Designing a minibinder for methionine–tRNA ligase

The starting design is a 68-residue minibinder that lays two helices against loops and short stretches of strand on methionine–tRNA ligase. All structures and binding effects described here are computational predictions that only experiments could confirm.

Target sequence: MEVSFEDFKKMDIRVGKIIKVEEPEGSKTMLKMTVDFGNEQRIAMAGLKNYYKPEDFIDKKFVFILNLERKKFLGIESECMILAADNEKGDVVLIRPEKEIEVGSRIR

Starting binder sequence: DLVTEEDIARFAQRFSDIMDDLILNLKMGGYESPEEFEAEFAEQYDFESRRLARLIARYEREQAALAQ

Predicted starting complex, target first:
């Protein structure tokens, strides 16, 4: 099924920098990440604990969608979602800007 | 890349961990109703179990091909 360019433009996808990573107590999969978009900071909850360590994220830029319907995980509201690719083997690979670009830059 | 038994074991462990975290969320009062929990649990279980089944099927196909 094809998606119109107008529908694609509705998605608020930006480069964000992860400035803090916390592991919620008792969770086996979740990380709580504080993400800087330049004009604001947001919390991203992500089930990446078994794929990456906090040091893999800190001060690095990744790609996020900001305008999904918000959900709470373990009492914490997730305000954006980090984008990743996976394969049939269950590998999870994060998506990063190919070159340096300003925090908050929009994917279009 | 060929699928290994270690790949399957890692996937199965992650599946278990995901389901455990849904149960933790229930214990923490993260759902508005039992029906909300049941729906999310069933959906996640179905999603992960189908992916695991496909991984196992791929492993079996690759092993059969190596035996020929």
């Amino acid at each position: 099924m094809e998606v119109s360019f107008e529908d694609f433009k509705k998605m608020d996808i930006r480069v964000g920098k992860i400035i803090k990573v916390e592991e919620p107590e008792g969770s086996k999969t979740m990380l709580k990440m504080t993400v800087d978009f330049g004009n604001e900071q947001r919390i991203a909850m992500a089930g990446l604990k078994n794929y990456y360590k906090p040091e893999d994220f800190i001060d690095k830029k990744f790609v996020f969608i900001l305008n999904l319907e918000r959900k709470k995980f373990l009492g914490i509201e997730s305000e954006c979602m980090i984008l990743a690719a996976d394969n049939e083997k269950g590998d999870v690979v994060l998506i990063r800007p190919e070159k340096e670009i300003e925090v908050g830059s929009r994917i279009r | 890349d060929l699928v290994t038994e270690e790949d399957i074991a890692r996937f199965a462990q992650r599946f278990s961990d995901i389901m455990d975290d849904l149960i933790l969320n229930l214990k923490m009062g993260g759902y508005e109703s039992p029906e909300e929990f049941e729906a999310e649990f069933a959906e996640q279980y179905d999603f992960e179990s189908r992916r695991l089944a496909r991984l196992i099927a791929r492993y079996e196909r690759e092993q059969a091909a190596l035996a020929q």

On the binder's first helix, Asp17, Asp20 and Asp21 gather around the target loop bearing Lys28, Leu24 and Asn25 meet target Leu74, and Arg14 reaches target Tyr51. Another target segment, from Asp86 to Asp91, is approached by binder Val3, Asp7 and Phe11 and by Arg51, Leu55 and Arg58 of the second helix. Each design makes its swaps in the parent sequence, the best binder sequence so far, and is compared with it.

The first design, with leucine in place of Ile18, is about as likely to bind as its parent, by the model. Both isomers only graze target Thr29, so moving the side chain's branch point seems to matter little.

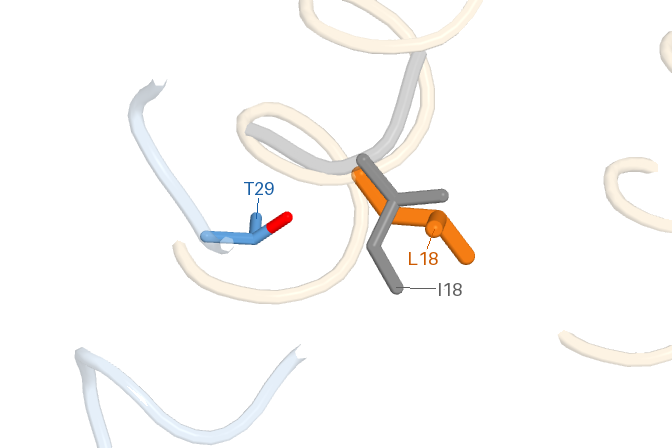
Leucine in place of Ile18 beside target Thr29, with the old side chain gray, the new one orange and the target blue. Throughout, dashed lines are the polar contacts of just the one model drawn; a bond that most other predictions lack is treated as absent in the text.

Asparagine in place of Arg14 gives a better predicted binder. The arginine lies against target Tyr51 and hydrogen-bonds to it; the asparagine does the same with both Tyr51 and target Asn50. A short amide, able to donate and accept hydrogen bonds, appears well matched to this polar patch. Elsewhere, binder Arg10 gains a salt bridge to target Asp91. This design becomes the parent sequence.

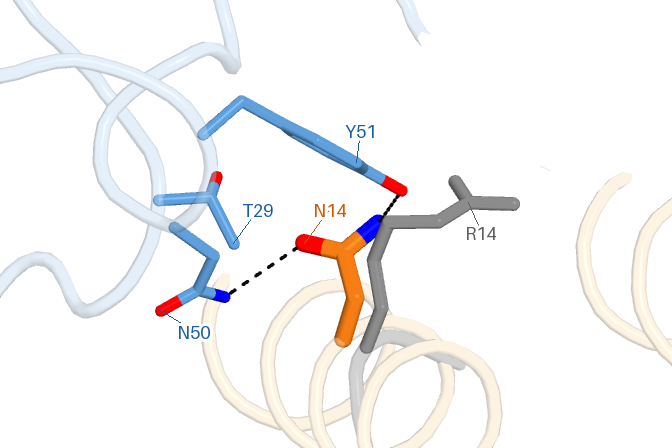
Asparagine in place of Arg14, with target Thr29, Asn50 and Tyr51.

With methionine in place of Glu40, the predicted effect is neutral. Neither side chain at this second-helix position keeps contact with the target, which probably explains the indifference. Glu40 stays.

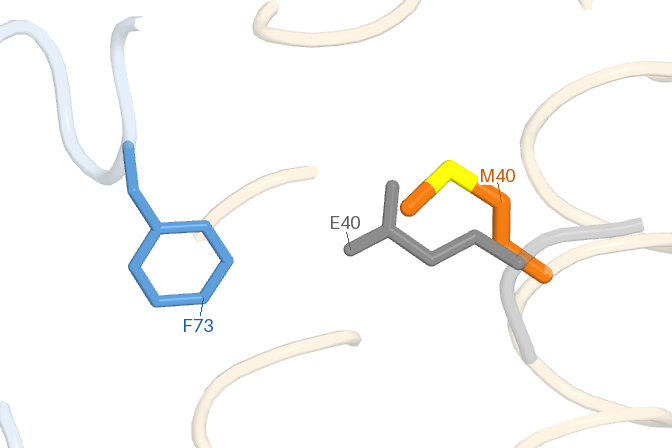
Methionine in place of Glu40, with target Phe73.

Tyrosine in place of Asp21 makes a far poorer predicted binder. The aspartate hydrogen-bonds to target Ser27 and Thr29 and to the backbone of Lys28 and Thr29. Tyrosine gives up these bonds and rests against target Met30, Phe73 and Leu74. A small carboxylate suits a loop lined with hydroxyl and backbone amide groups, and the added hydrophobic contact apparently cannot make up for its loss.

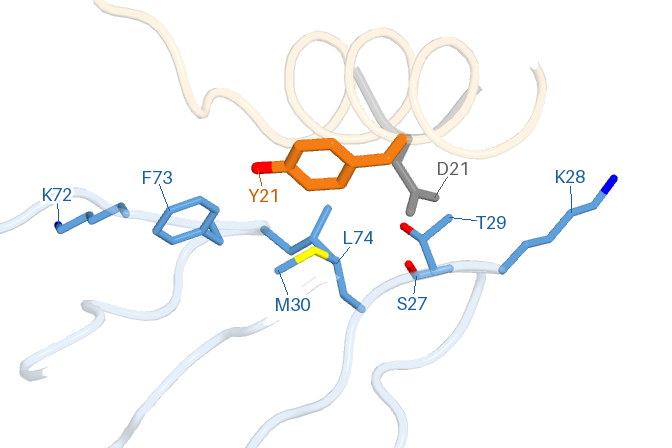
Tyrosine in place of Asp21, with target Ser27 to Met30, Phe73 and Leu74.

A design combining isoleucine in place of Asp21 with valine in place of Asn25 is much less likely to bind, by the model. It has no reliable bound position, so its contacts cannot be described. Neither nonpolar side chain could supply the parent's hydrogen bonds, from Asp21 to the target's Lys28 loop or from Asn25 to the backbone of target Leu74. Either loss may contribute.

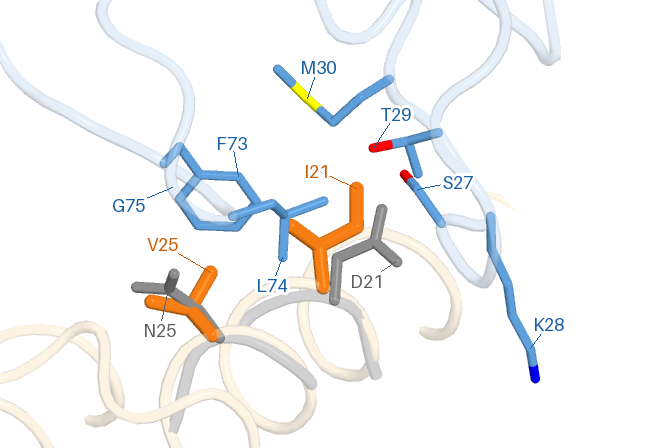
Isoleucine in place of Asp21 and valine in place of Asn25, laid onto the parent's pose, with target Ser27 to Met30 and Phe73 to Gly75.

For aspartate in place of Asn14 together with glycine in place of Asp21, the predicted effect is strongly negative. Again the binder cannot be placed with confidence. Glycine offers the target loop no side chain and tends to destabilize helices, while aspartate removes a hydrogen-bond donor beside target Asn50 and Tyr51. These possible costs cannot be separated here.

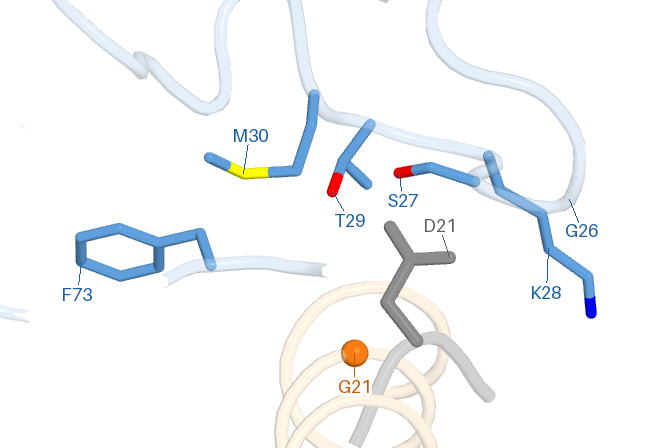
Glycine in place of Asp21, with target Gly26 to Met30 and Phe73.

Serine in place of Asn25 yields a poorer predicted binder. The asparagine leans on target Phe73 and hydrogen-bonds to the backbone of target Leu74, whereas serine only brushes Leu74. Binder Asp21 also loses its contact with Phe73. Serine is polar too, but it seems too short to span this gap.

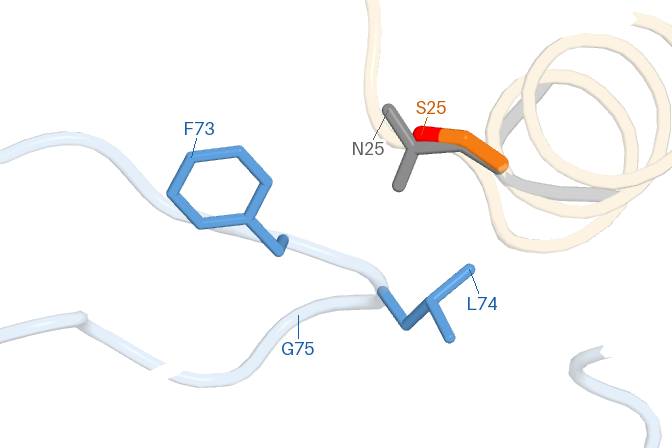
Serine in place of Asn25, with target Phe73, Leu74 and Gly75.

On the second helix, glutamine in place of Leu55 has a negative predicted effect. Like leucine, it lies against target Lys89, and it adds a hydrogen bond to the backbone of target Glu88. However, binder Asp1 and Asp7 lose contact with Lys89, including the Asp7 salt bridge. The new bond may not repay these losses, or leucine may better suit the lysine's hydrocarbon stem.

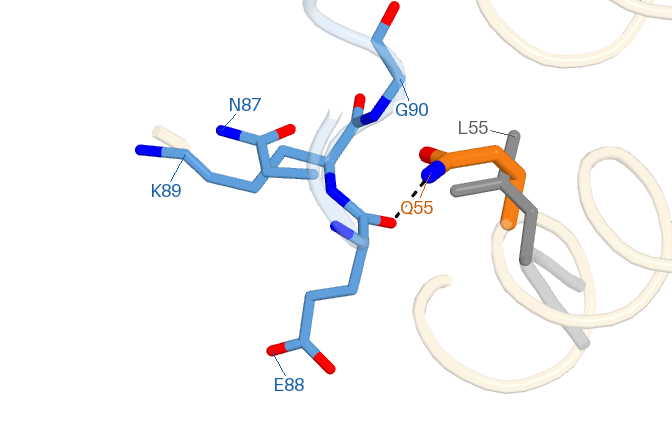
Glutamine in place of Leu55, with target Asn87 to Gly90.

Tryptophan in place of Asp17 leaves predicted binding about the same. The ring keeps contact with target Lys28 and lies against target Asn50, but the hydrogen bonds to Asn50 from binder positions 17 and 14 disappear. Added surface contact may roughly offset the lost polar bonds. The parent sequence keeps Asp17.

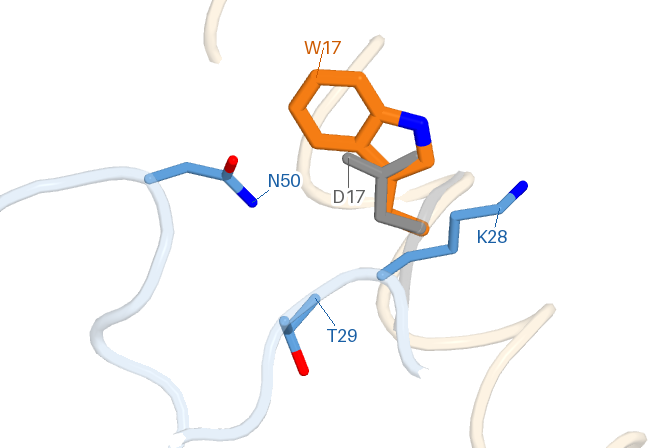
Tryptophan in place of Asp17, with target Lys28, Thr29 and Asn50.

With aspartate in place of Leu2 and lysine in place of Leu24, the design is far less likely to bind, by the model. The contacts do not explain this: binder position 2 still skims target Lys89, and position 24 still meets target Gly26 and Leu74. A charge beside hydrophobic Leu74 could be costly, but neither swap is tested alone.

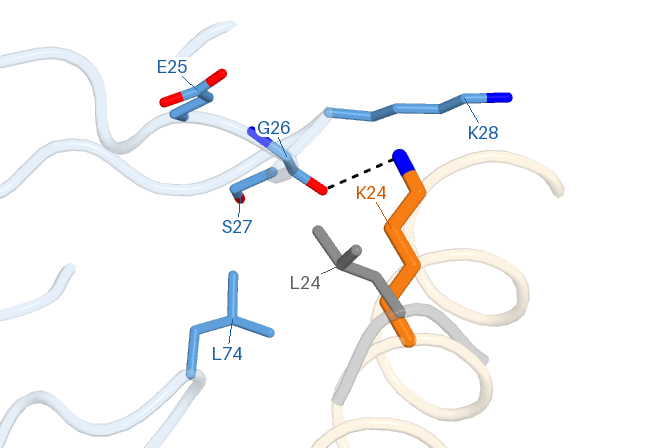
Lysine in place of Leu24, with target Glu25 to Lys28 and Leu74.

Alanine in place of Leu2, paired with isoleucine in place of Arg58, makes no clear difference to predicted binding. The alanine sits clear of the target. The isoleucine touches target Glu88 and Lys89 but lacks the arginine's salt bridge to Glu88, and Lys89 exchanges binder Asp7 for Glu62 as its salt-bridge partner. This region seems to accept alternative arrangements. Neither swap is kept.

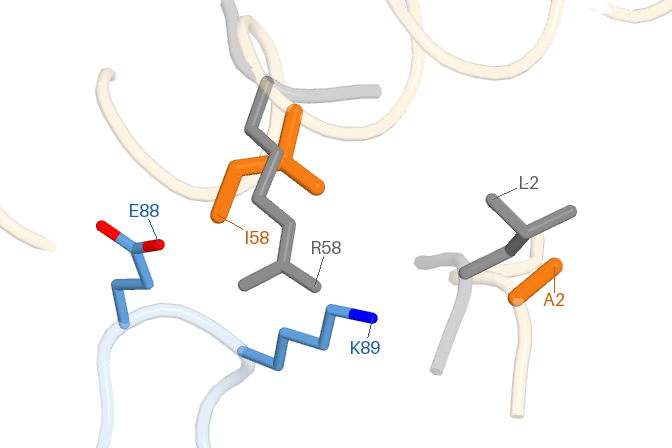
Isoleucine in place of Arg58 and alanine in place of Leu2, with target Glu88 and Lys89.

Putting alanine in place of both Val3 and Arg58 gives a comparable predicted binder. Ala3 only grazes target Lys89, and Ala58 only grazes target Glu88. The salt bridges from binder positions 7 and 58 are gone, which suggests that they contribute little to the parent. The parent sequence is unchanged.

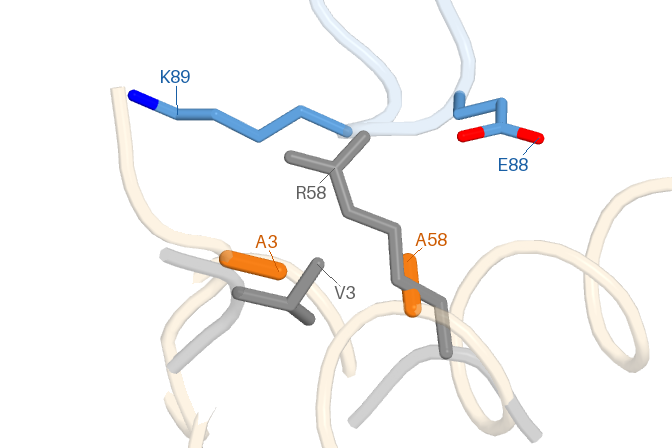
Alanine in place of Arg58 and of Val3, with target Glu88 and Lys89.

When aspartate in place of Leu2 accompanies tyrosine in place of Asp21, the predicted effect is large and negative. Position 2 remains at the fringe of target Lys89, while tyrosine again trades the loop hydrogen bonds for contact with target Met30, Phe73 and Leu74. Since tyrosine alone is very damaging in the model, this design says little about Asp2.

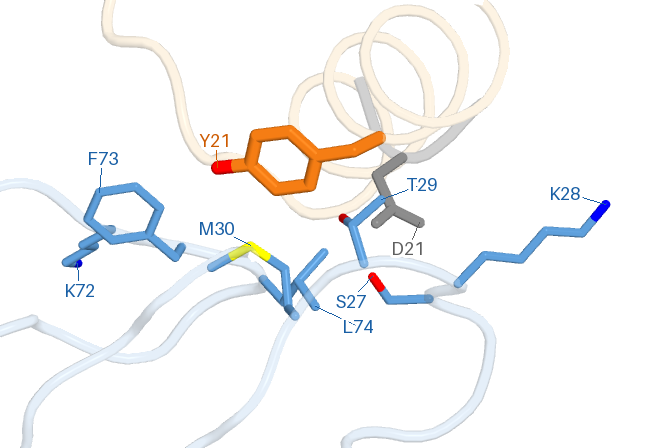
Tyrosine in place of Asp21, with target Ser27 to Met30 and Lys72 to Leu74.

Lysine in place of Asp7 and glutamate in place of Ala9 make the design more likely to bind, by the model. Where Asp7 pairs with the charge of target Lys89, the lysine hydrogen-bonds to that residue's backbone, lies against target Gly90 and forms a salt bridge with target Asp91, displacing binder Arg10 as its partner. Binder Arg61 also pairs with target Glu88. A positive charge plausibly suits this largely acidic segment, although Glu9, which has no lasting target contact, could help indirectly. Both swaps enter the parent sequence.

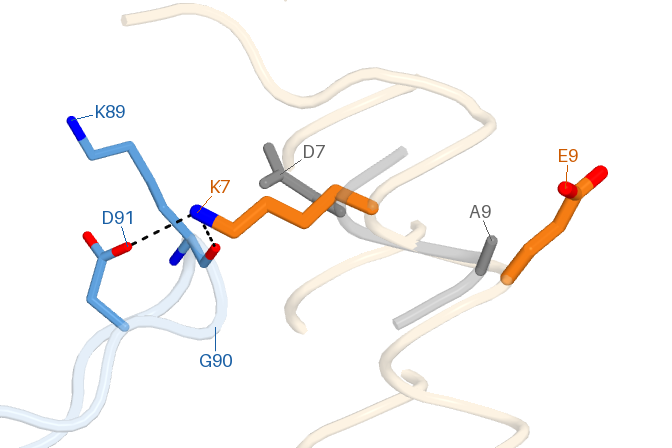
Lysine in place of Asp7 and glutamate in place of Ala9, with target Lys89, Gly90 and Asp91.

Threonine in place of Asp17 with glutamate in place of Asp21 produces a much poorer predicted binder. Glutamate keeps most of the loop hydrogen bonds but loses the bond to the backbone of target Thr29 and the contact with target Phe73. Threonine touches target Lys28 and Thr29 without bonding to Asn50, and binder Asp20 loses its salt bridge to Lys28. Because position 17 tolerates tryptophan, the extra length at position 21 is the likelier cause, though threonine may share the blame.

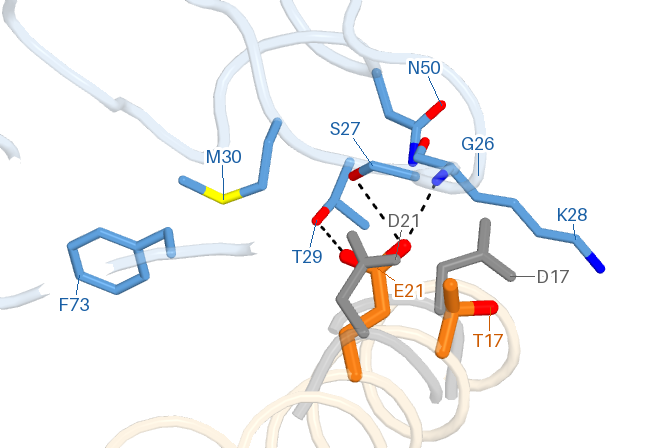
Glutamate in place of Asp21 and threonine in place of Asp17, with target Gly26 to Met30, Asn50 and Phe73.

Tyrosine in place of Asp21, now joined by threonine in place of Leu55, has a strongly negative predicted effect. No dependable complex emerges. Tyrosine removes the carboxylate that holds the target's Lys28 loop, which could suffice to explain the result, so the effect of a smaller side chain beside target Lys89 remains unknown.

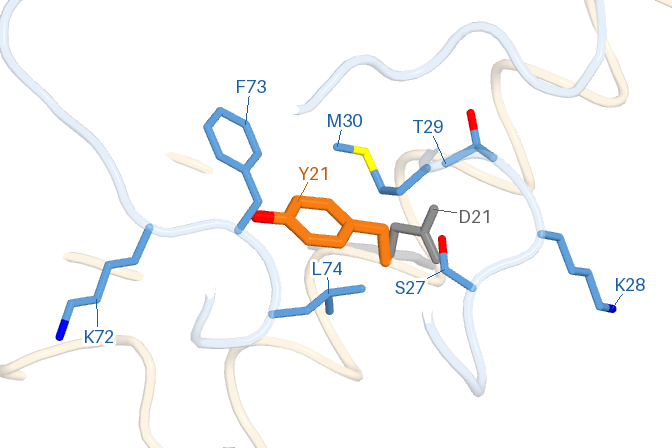
Tyrosine in place of Asp21, near target Ser27 to Met30, Phe73 and Leu74.

With methionine in place of Ile18 and tyrosine in place of Glu48, the design is a better predicted binder. Methionine settles against target Thr29, which isoleucine and leucine only graze, perhaps because its flexible chain reaches farther. Position 48 has no persistent target contact before or after, though it could act through the binder's fold or charge, so neither swap can take sole credit. Elsewhere, binder Arg10 meets target Tyr51 and binder Arg54 pairs with target Glu88, while binder Lys7 retains only its salt bridge. Both swaps are kept.

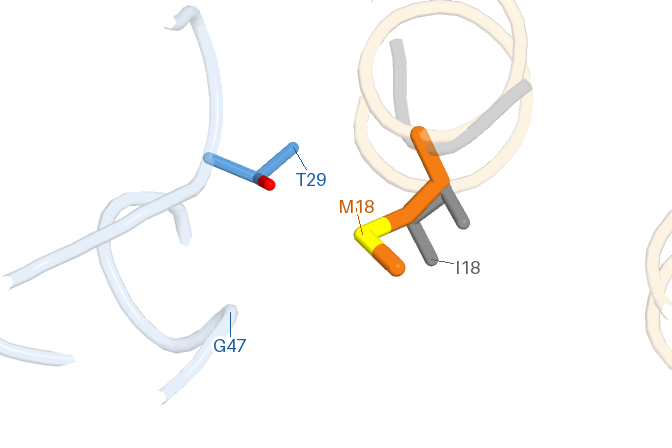
Methionine in place of Ile18, with target Thr29 and Gly47.

This last design is the best overall. Carrying Lys7, Glu9, Asn14, Met18 and Tyr48, it is a far better predicted binder than the starting design, and its interface is modelled with confidence.

Final binder sequence: DLVTEEKIERFAQNFSDMMDDLILNLKMGGYESPEEFEAEFAEQYDFYSRRLARLIARYEREQAALAQ

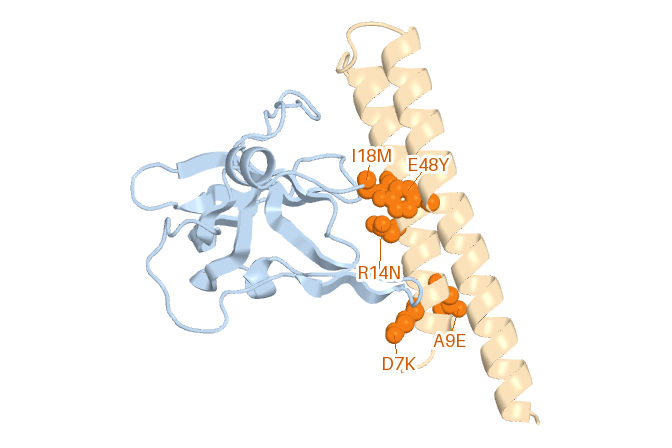
The final complex, with the target pale blue, the binder pale orange and side chains that differ from the start as orange spheres.

For this target, the predictions favor above all an aspartate at binder position 21, bonded to the target loop from Ser27 to Thr29. Every design that replaces it, even with glutamate, is a far poorer predicted binder, although only tyrosine is tested alone. They also favor asparagine at position 14 for target Asn50 and Tyr51, asparagine at 25 for the backbone of target Leu74, and leucine at 55 against target Lys89. Paired swaps give less direct support to leucine at 24 beside target Leu74, methionine at 18 against target Thr29, and lysine at 7 opposite target Asp91.

Binder positions 3, 17, 40 and 58 appear more forgiving. The changes to avoid, by the model, are replacing Asp21, shortening Asn25, making position 55 polar and, less certainly, introducing charge at position 24 or 2.